# Substitutions in a minibinder against the B5 domain of phenylalanine–tRNA ligase

The target was the B5 domain of the phenylalanine–tRNA ligase beta subunit from *Prochlorococcus marinus* subsp. *pastoris*.

Target sequence: LKKILIPLRRERIKKILGPIVIRNENYENNSKLEKRYLTDTEITEKLKLIGCTLNIKEYGWDVEIIPNRSQDLLREIDLIEEIARLIGYDMFDL

Starting binder sequence: MEEFARELRRELRERTRGNEELKVYLRELVYLVFTGGPEEEIERVEDEIEENFSEEDVEVARYIFIASMRFSGLPEEEKRRYAREFIEALR

Folding the sequences together gives this model.
Amino acid sequence: LKKILIPLRRERIKKILGPIVIRNENYENNSKLEKRYLTDTEITEKLKLIGCTLNIKEYGWDVEIIPNRSQDLLREIDLIEEIARLIGYDMFDL
Amino acid sequence: MEEFARELRRELRERTRGNEELKVYLRELVYLVFTGGPEEEIERVEDEIEENFSEEDVEVARYIFIASMRFSGLPEEEKRRYAREFIEALR
Repeated sequence: LKKILIPLRRERIKKILGPIVIRNENYENNSKLEKRYLTDTEITEKLKLIGCTLNIKEYGWDVEIIPNRSQDLLREIDLIEEIARLIGYDMFDL
Repeated sequence: MEEFARELRRELRERTRGNEELKVYLRELVYLVFTGGPEEEIERVEDEIEENFSEEDVEVARYIFIASMRFSGLPEEEKRRYAREFIEALR
């Protein structure tokens, strides 16, 4: 059976999703918001939740798609959408 | 969903005020992204925006991507309605 392998670029994820908004819980009555980009670990944790196999590359990952997702995870953007959904769309500030 | 769309329309209007060239590129991006256009065409438009406008202007493109992902689960008619509203905000 044909395996689907999708190159996933770290820089593309940053470009499309941008930083996440983090609320600092150490400030009880301060709603100061901090922003940072997703870490490689956070990204790989979400991809593993989908069930994908990951091969580490300089640009990011080559992502091997599990057979039951081969009909809807066809492109890099599909993976980025899944990452955003699992993180939570509200985390990506306007 | 309507609250996010309202905020985005406001941001699109405010961030592009007076920049008619940017509006042209962003309307094309909304169309391509919301209709599922080829990734290489989407990246071409992104590259042109990056080459011709400021980093603040490029950030507006990111808002369009985030919106398309938030709305991806909606019926096609609803997605087309939001895309039309966003394009109108960029006129």

All structures and binding outcomes described here were predicted by computation rather than measured.

## 1. R62L and F65A

In predicted binding, the R62L/F65A variant fell far short of the starting design, which served as the template. In binder helix 4, Arg62 had lain against target Ile16, Leu17 and Gly18 and hydrogen-bonded to the Leu17 backbone, while Phe65 had covered target Ile16. The variant could not be placed reliably on the target. Leucine cannot make a side-chain hydrogen bond and alanine offers little packing surface, so either substitution may have been responsible.

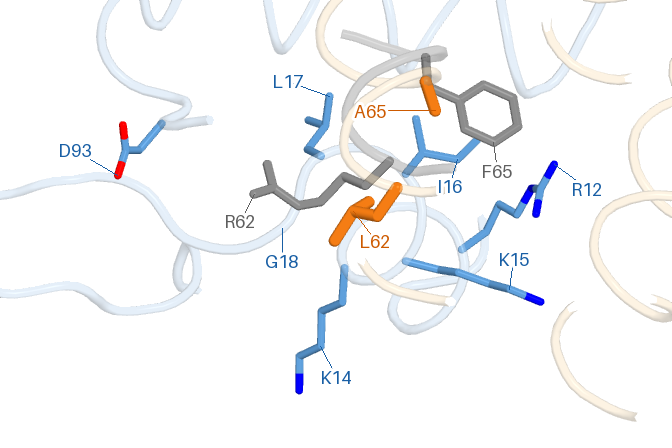
R62L and F65A laid onto the template's pose near target Ile16, Leu17 and Gly18, with old side chains in gray, new ones in orange and target residues in blue. Each close-up shows one of several predicted models, with close polar atoms joined by dashes; the text counts only contacts that most of the models share.

## 2. R62M and R70L

The predictions marked R62M with R70L as a large loss for binding, and the template was kept. Binder Arg70, also in helix 4, had rested on target Tyr89 and formed a salt bridge with target Asp90. No dependable binding mode emerged with both arginines replaced. Losing their polar interactions was a plausible cause, although the two effects could not be separated.

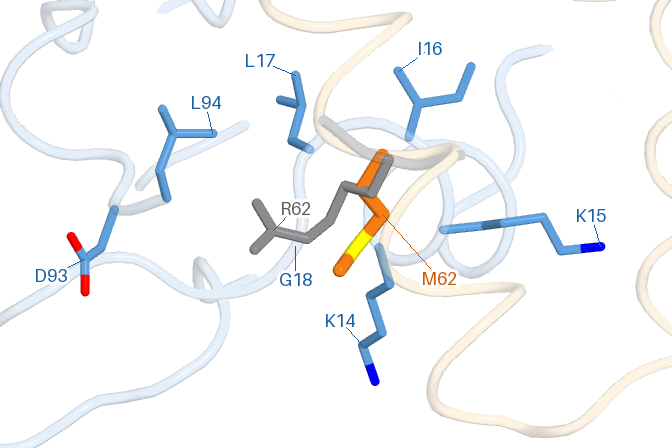
R62M beside target Lys15, Ile16, Leu17 and Gly18.

## 3. R62L and M69H

With R62L and M69H applied, predicted binding was greatly reduced, and neither was retained. Binder Met69 in helix 4 had packed against target Leu17, Glu81 and Tyr89. Histidine is more polar and less flexible and may have fitted poorly there, but the variant's placement was uncertain. Every variant so far had also lacked binder Arg62, which suggested a role for that residue without isolating it.

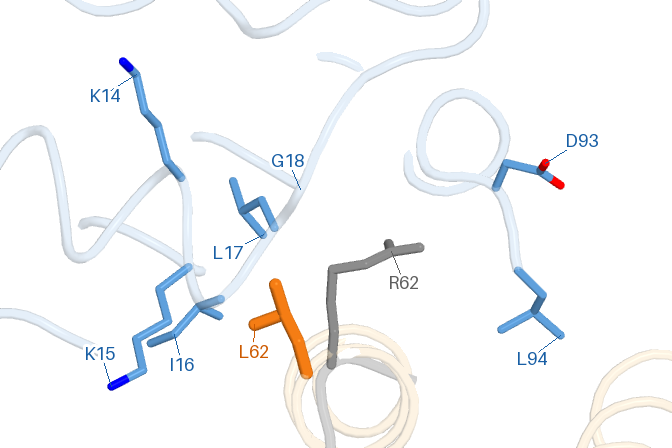
R62L laid onto the template's pose near target Ile16, Leu17 and Gly18.

## 4. Y63K

As modelled, the Y63K variant looked like neither a better nor a worse binder than the template, which stayed in place. Binder Tyr63 in helix 4 had touched target Leu94. Lysine preserved that contact and added a hydrogen bond to the backbone of target Asp93, while binder Glu7 lost contact with Leu94. The gain and the loss may have offset each other.

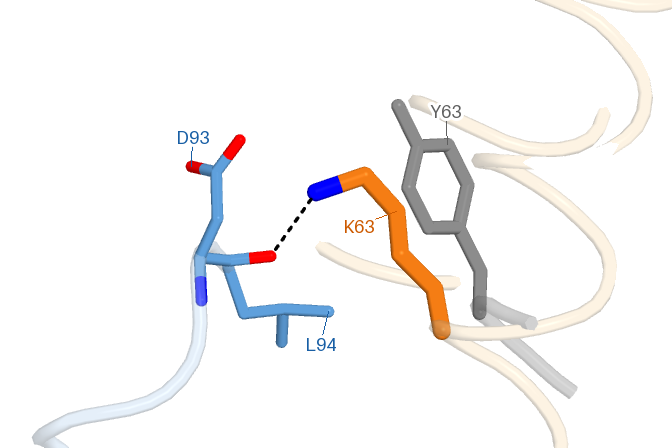
Y63K with target Asp93 and Leu94.

## 5. E50G

Judged against the template, the E50G variant's predicted hold on the target was neither firmer nor looser, and it was not adopted. Binder Glu50 in helix 3 had packed against target Lys15 and paired with its charge, whereas glycine made no lasting contact. That salt bridge appeared dispensable, perhaps because binder Asp47 also engaged the same lysine.

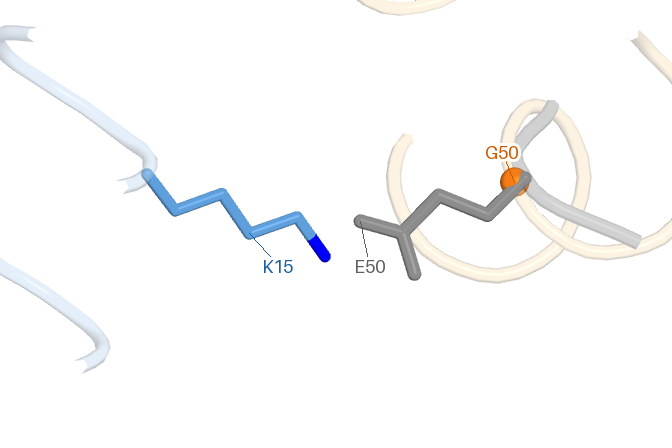
E50G opposite target Lys15.

## 6. E43K

The E43K variant underperformed the template in computed binding and was set aside. Binder Glu43 in helix 3 had formed a salt bridge with target Arg9 and leaned on target Arg12, although it also sat near the like-charged target Glu76. Lysine found no stable partner, probably because the arginines repelled it. A new contact between binder Met69 and target Ile77 did not make up the difference.

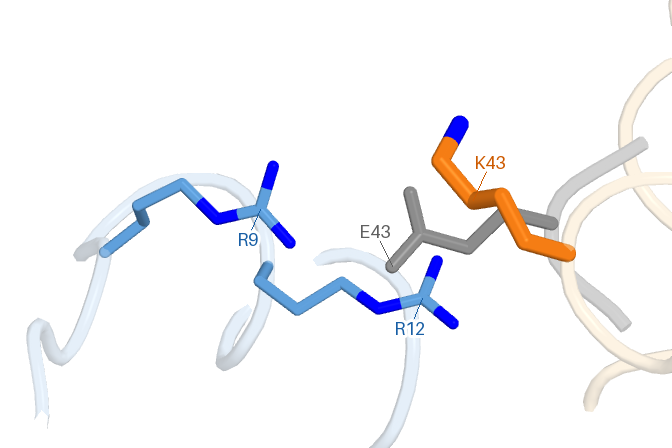
E43K near target Arg9 and Arg12.

## 7. M69F

By the calculations, M69F was a gain for binding, and the variant became the template. Binder Phe69 kept methionine's contacts with target Leu17, Glu81 and Tyr89, including the backbone hydrogen bond to Tyr89, and additionally reached target Ile16, Ile77 and Ile80. The broad, rigid ring seemed to fill this largely hydrophobic site among the target's helices more completely than the slender methionine chain had.

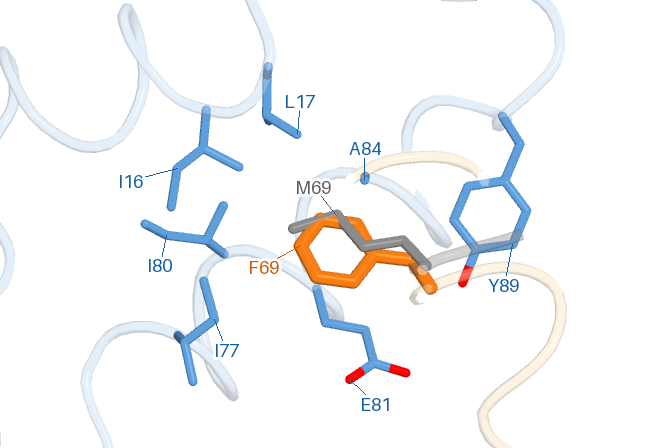
M69F among target Ile16, Leu17, Ile77, Ile80, Glu81 and Tyr89.

## 8. F4Y and Y63F

With F4Y and Y63F applied, expected binding was enhanced, and both were carried forward. In binder helix 1, Phe4 had touched target Asp93 in the current template, whereas Tyr4 lay against target Leu94. Binder Phe63 met Leu94 as tyrosine had, and binder Arg62 lost its contact with target Ile16. The two rings may have fitted better around the leucine, but neither substitution could be credited alone.

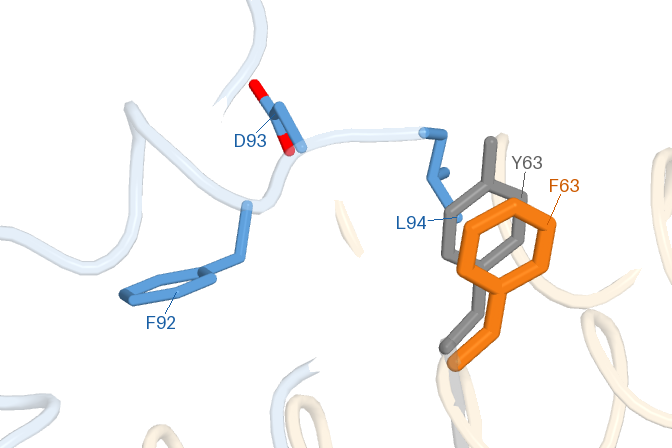
Y63F beside target Phe92, Asp93 and Leu94.

## 9. F69R

In the predictions, the F69R variant looked like a far worse binder than the template, so Phe69 was kept. Binder Arg69 formed a salt bridge with target Glu81 and still touched target Tyr89, but it gave up target Ile16, Leu17, Ile77 and Ile80 and the backbone hydrogen bond. Binder Ile66 also left target Leu17, and binder Ser72 lost its hydrogen bond to Glu81. An ion pair apparently could not replace the hydrophobic packing.

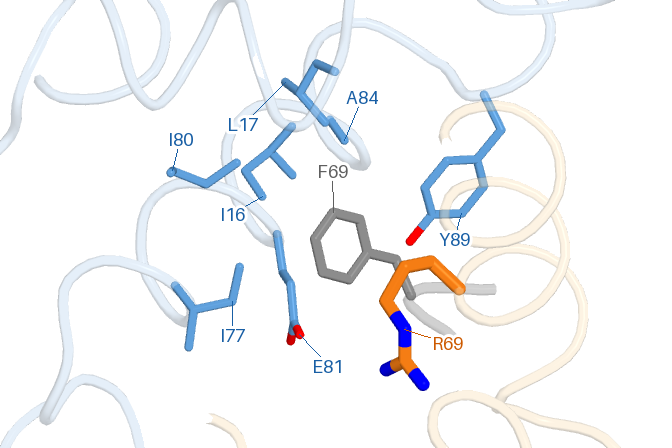
F69R among target Ile16, Leu17, Ile77, Ile80, Glu81 and Tyr89.

## 10. E46M

Relative to the template, the E46M variant's modelled hold on the target was firmer, and it became the new template. In binder helix 3, the salt bridge from Glu46 to target Arg12 gave way to packing of Met46 against target Lys15. Binder Leu8 gained contact with target Leu94 and binder Arg62 regained target Ile16, while binder Ile66 lost target Leu17. Methionine plausibly suited the aliphatic stem of the lysine, and the acid may have been expendable because binder Glu43 and Asp47 paired with Arg12 in this variant.

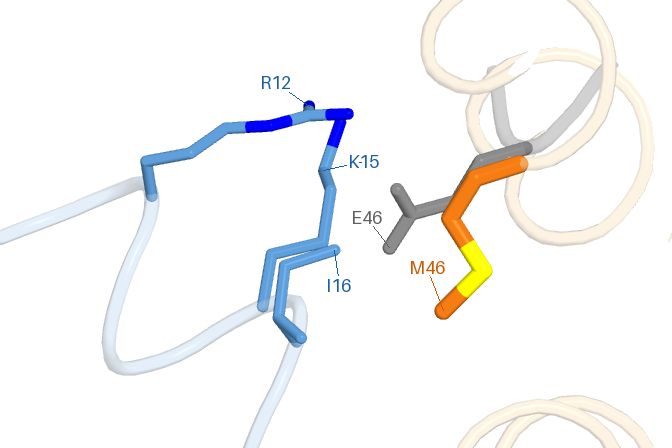
E46M with target Arg12, Lys15 and Ile16.

## 11. E43R

The E43R variant greatly underperformed the template in predicted binding and was discarded. Binder Glu43 had formed salt bridges with target Arg9 and Arg12, and with arginine in its place the complex could not be modelled with confidence. Like E43K in step 6, the substitution put a positive charge opposite basic residues, making repulsion the likely explanation.

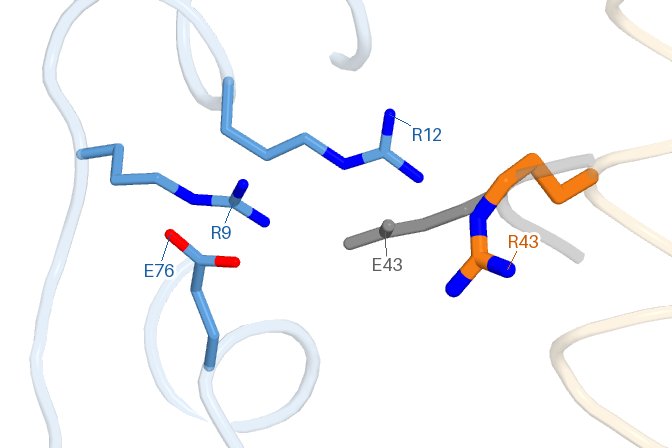
E43R near target Arg9, Arg12 and Glu76.

## 12. F63M and F65W

On the computed evidence, F63M with F65W was a large loss for binding, and the template stood. Binder Met63 still touched target Leu94, and binder Trp65 met target Ile16 and Ile77 as Phe65 had, so the local contacts did not explain the result. Elsewhere, binder Tyr4, Leu8 and Glu11 all lost Leu94, while binder Arg15 gained it and binder Ile66 regained target Leu17. This suggested a shift of the target's terminal leucine along the binder, which either substitution could have caused.

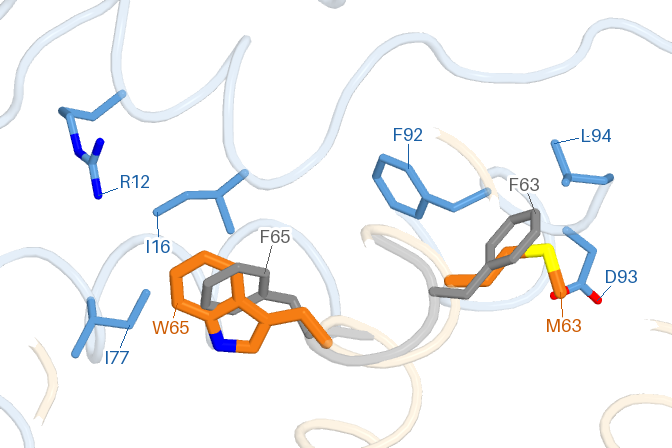
F63M and F65W with target Ile16, Ile77, Phe92 and Leu94.

## 13. F63N

With F63N applied, modelled binding was reduced, and Phe63 was retained. Binder Asn63 remained against target Leu94, but binder Arg70 lost a salt bridge with target Asp93. A short amide probably offered the leucine too little nonpolar surface. Lysine, tolerated on the earlier template in step 4, is also polar but has a long aliphatic segment available for packing.

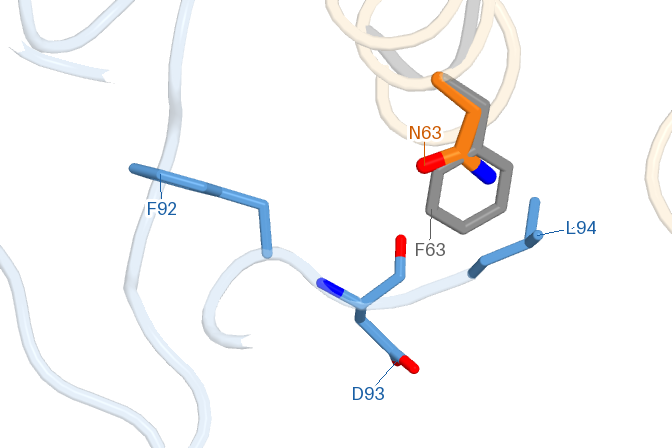
F63N beside target Phe92, Asp93 and Leu94.

## 14. D47Y

As computed, the D47Y variant looked like a worse binder than the template and was not kept. Binder Asp47 in helix 3 had formed salt bridges with target Arg12 and Lys15, whereas tyrosine hydrogen-bonded to target Arg9 and lay against Arg12. Binder Glu50 switched its salt bridge from Lys15 to Arg12, and binder Glu55 paired with Lys15. Binder Glu39 lost its hydrogen bond to the target Ile77 backbone, and binder Glu43 no longer packed against Arg12. The bulky, neutral ring appeared to push the charged network into a less favorable arrangement.

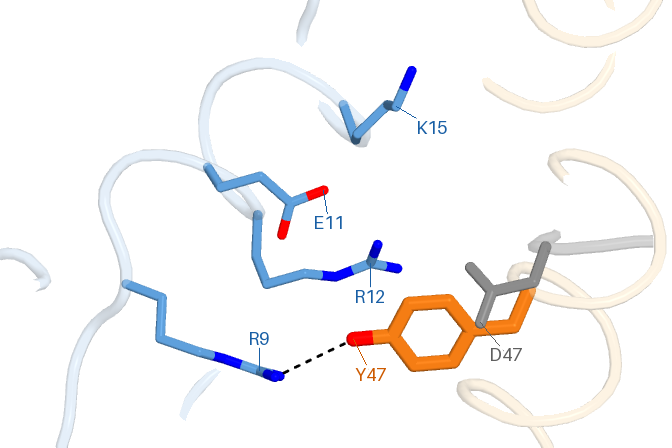
D47Y near target Arg9, Arg12 and Lys15.

## 15. E43D

Compared with the template, the E43D variant's expected hold on the target was neither firmer nor looser, and Glu43 stayed. Binder Asp43 preserved the salt bridges with target Arg9 and Arg12 and the packing against Arg12, while binder Glu39 gained a salt bridge with Arg12. Together with steps 6 and 11, this implied that negative charge mattered more here than side-chain length.

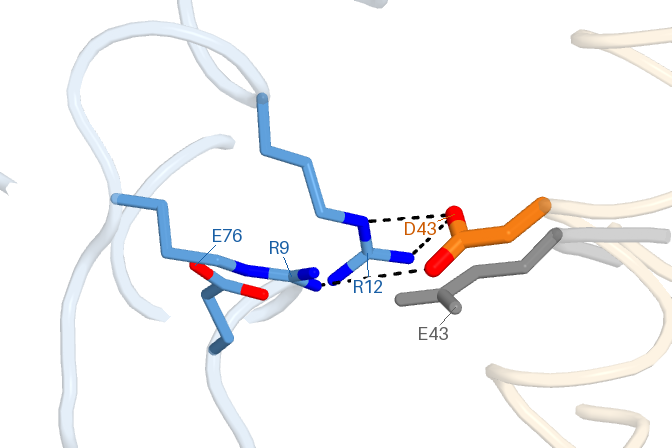
E43D near target Arg9, Arg12 and Glu76.

## 16. F65I

The F65I variant's predicted binding paralleled that of the template, which was left unchanged. Binder Ile65 kept contact with target Ile16 but no longer reached target Ile77, and binder Phe69 lost target Ile16 and Ile80. These losses carried no evident cost, suggesting that a medium-sized hydrophobic residue against Ile16 was sufficient at this position.

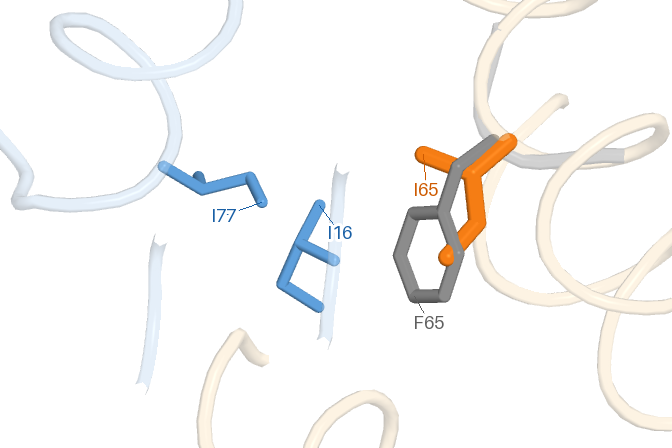
F65I with target Ile16 and Ile77.

## The final design and the target's preferences

The best design was the variant from step 10, which carried F4Y, E46M, Y63F and M69F. It ranked far above the starting design in predicted binding, and its interface was modelled with confidence.

Final binder sequence: MEEYARELRRELRERTRGNEELKVYLRELVYLVFTGGPEEEIERVMDEIEENFSEEDVEVARFIFIASFRFSGLPEEEKRRYAREFIEALR

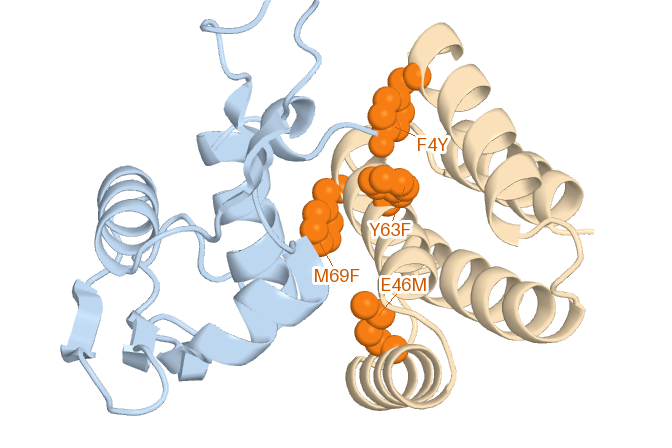
The whole final complex, with the target in pale blue, the binder in pale orange and side chains that differ from the start as orange spheres.

The predictions favored a hydrophobic center on binder helix 4. Phenylalanine was the best residue tried at position 69, where it lay against target Ile16, Leu17, Ile77, Ile80 and Tyr89, while position 65 accepted phenylalanine or isoleucine. Around target Leu94, the favored combination was binder Tyr4 with Phe63, and position 63 seemed to need a ring or a long aliphatic stem. Binder Arg62 and Arg70 supplied hydrogen bonds to the target backbone, with Arg70 also pairing with target Asp90 and Asp93. Both appeared worth keeping, although neither was replaced alone.

Opposite target Arg9, Arg12 and Lys15, the predictions favored glutamate or aspartate at binder position 43, aspartate at 47 and methionine at 46, whereas the acid at 50 was dispensable in the starting design. They disfavored a positive charge at binder position 43, arginine at 69, tyrosine at 47, asparagine at 63 and the combination of Met63 with Trp65.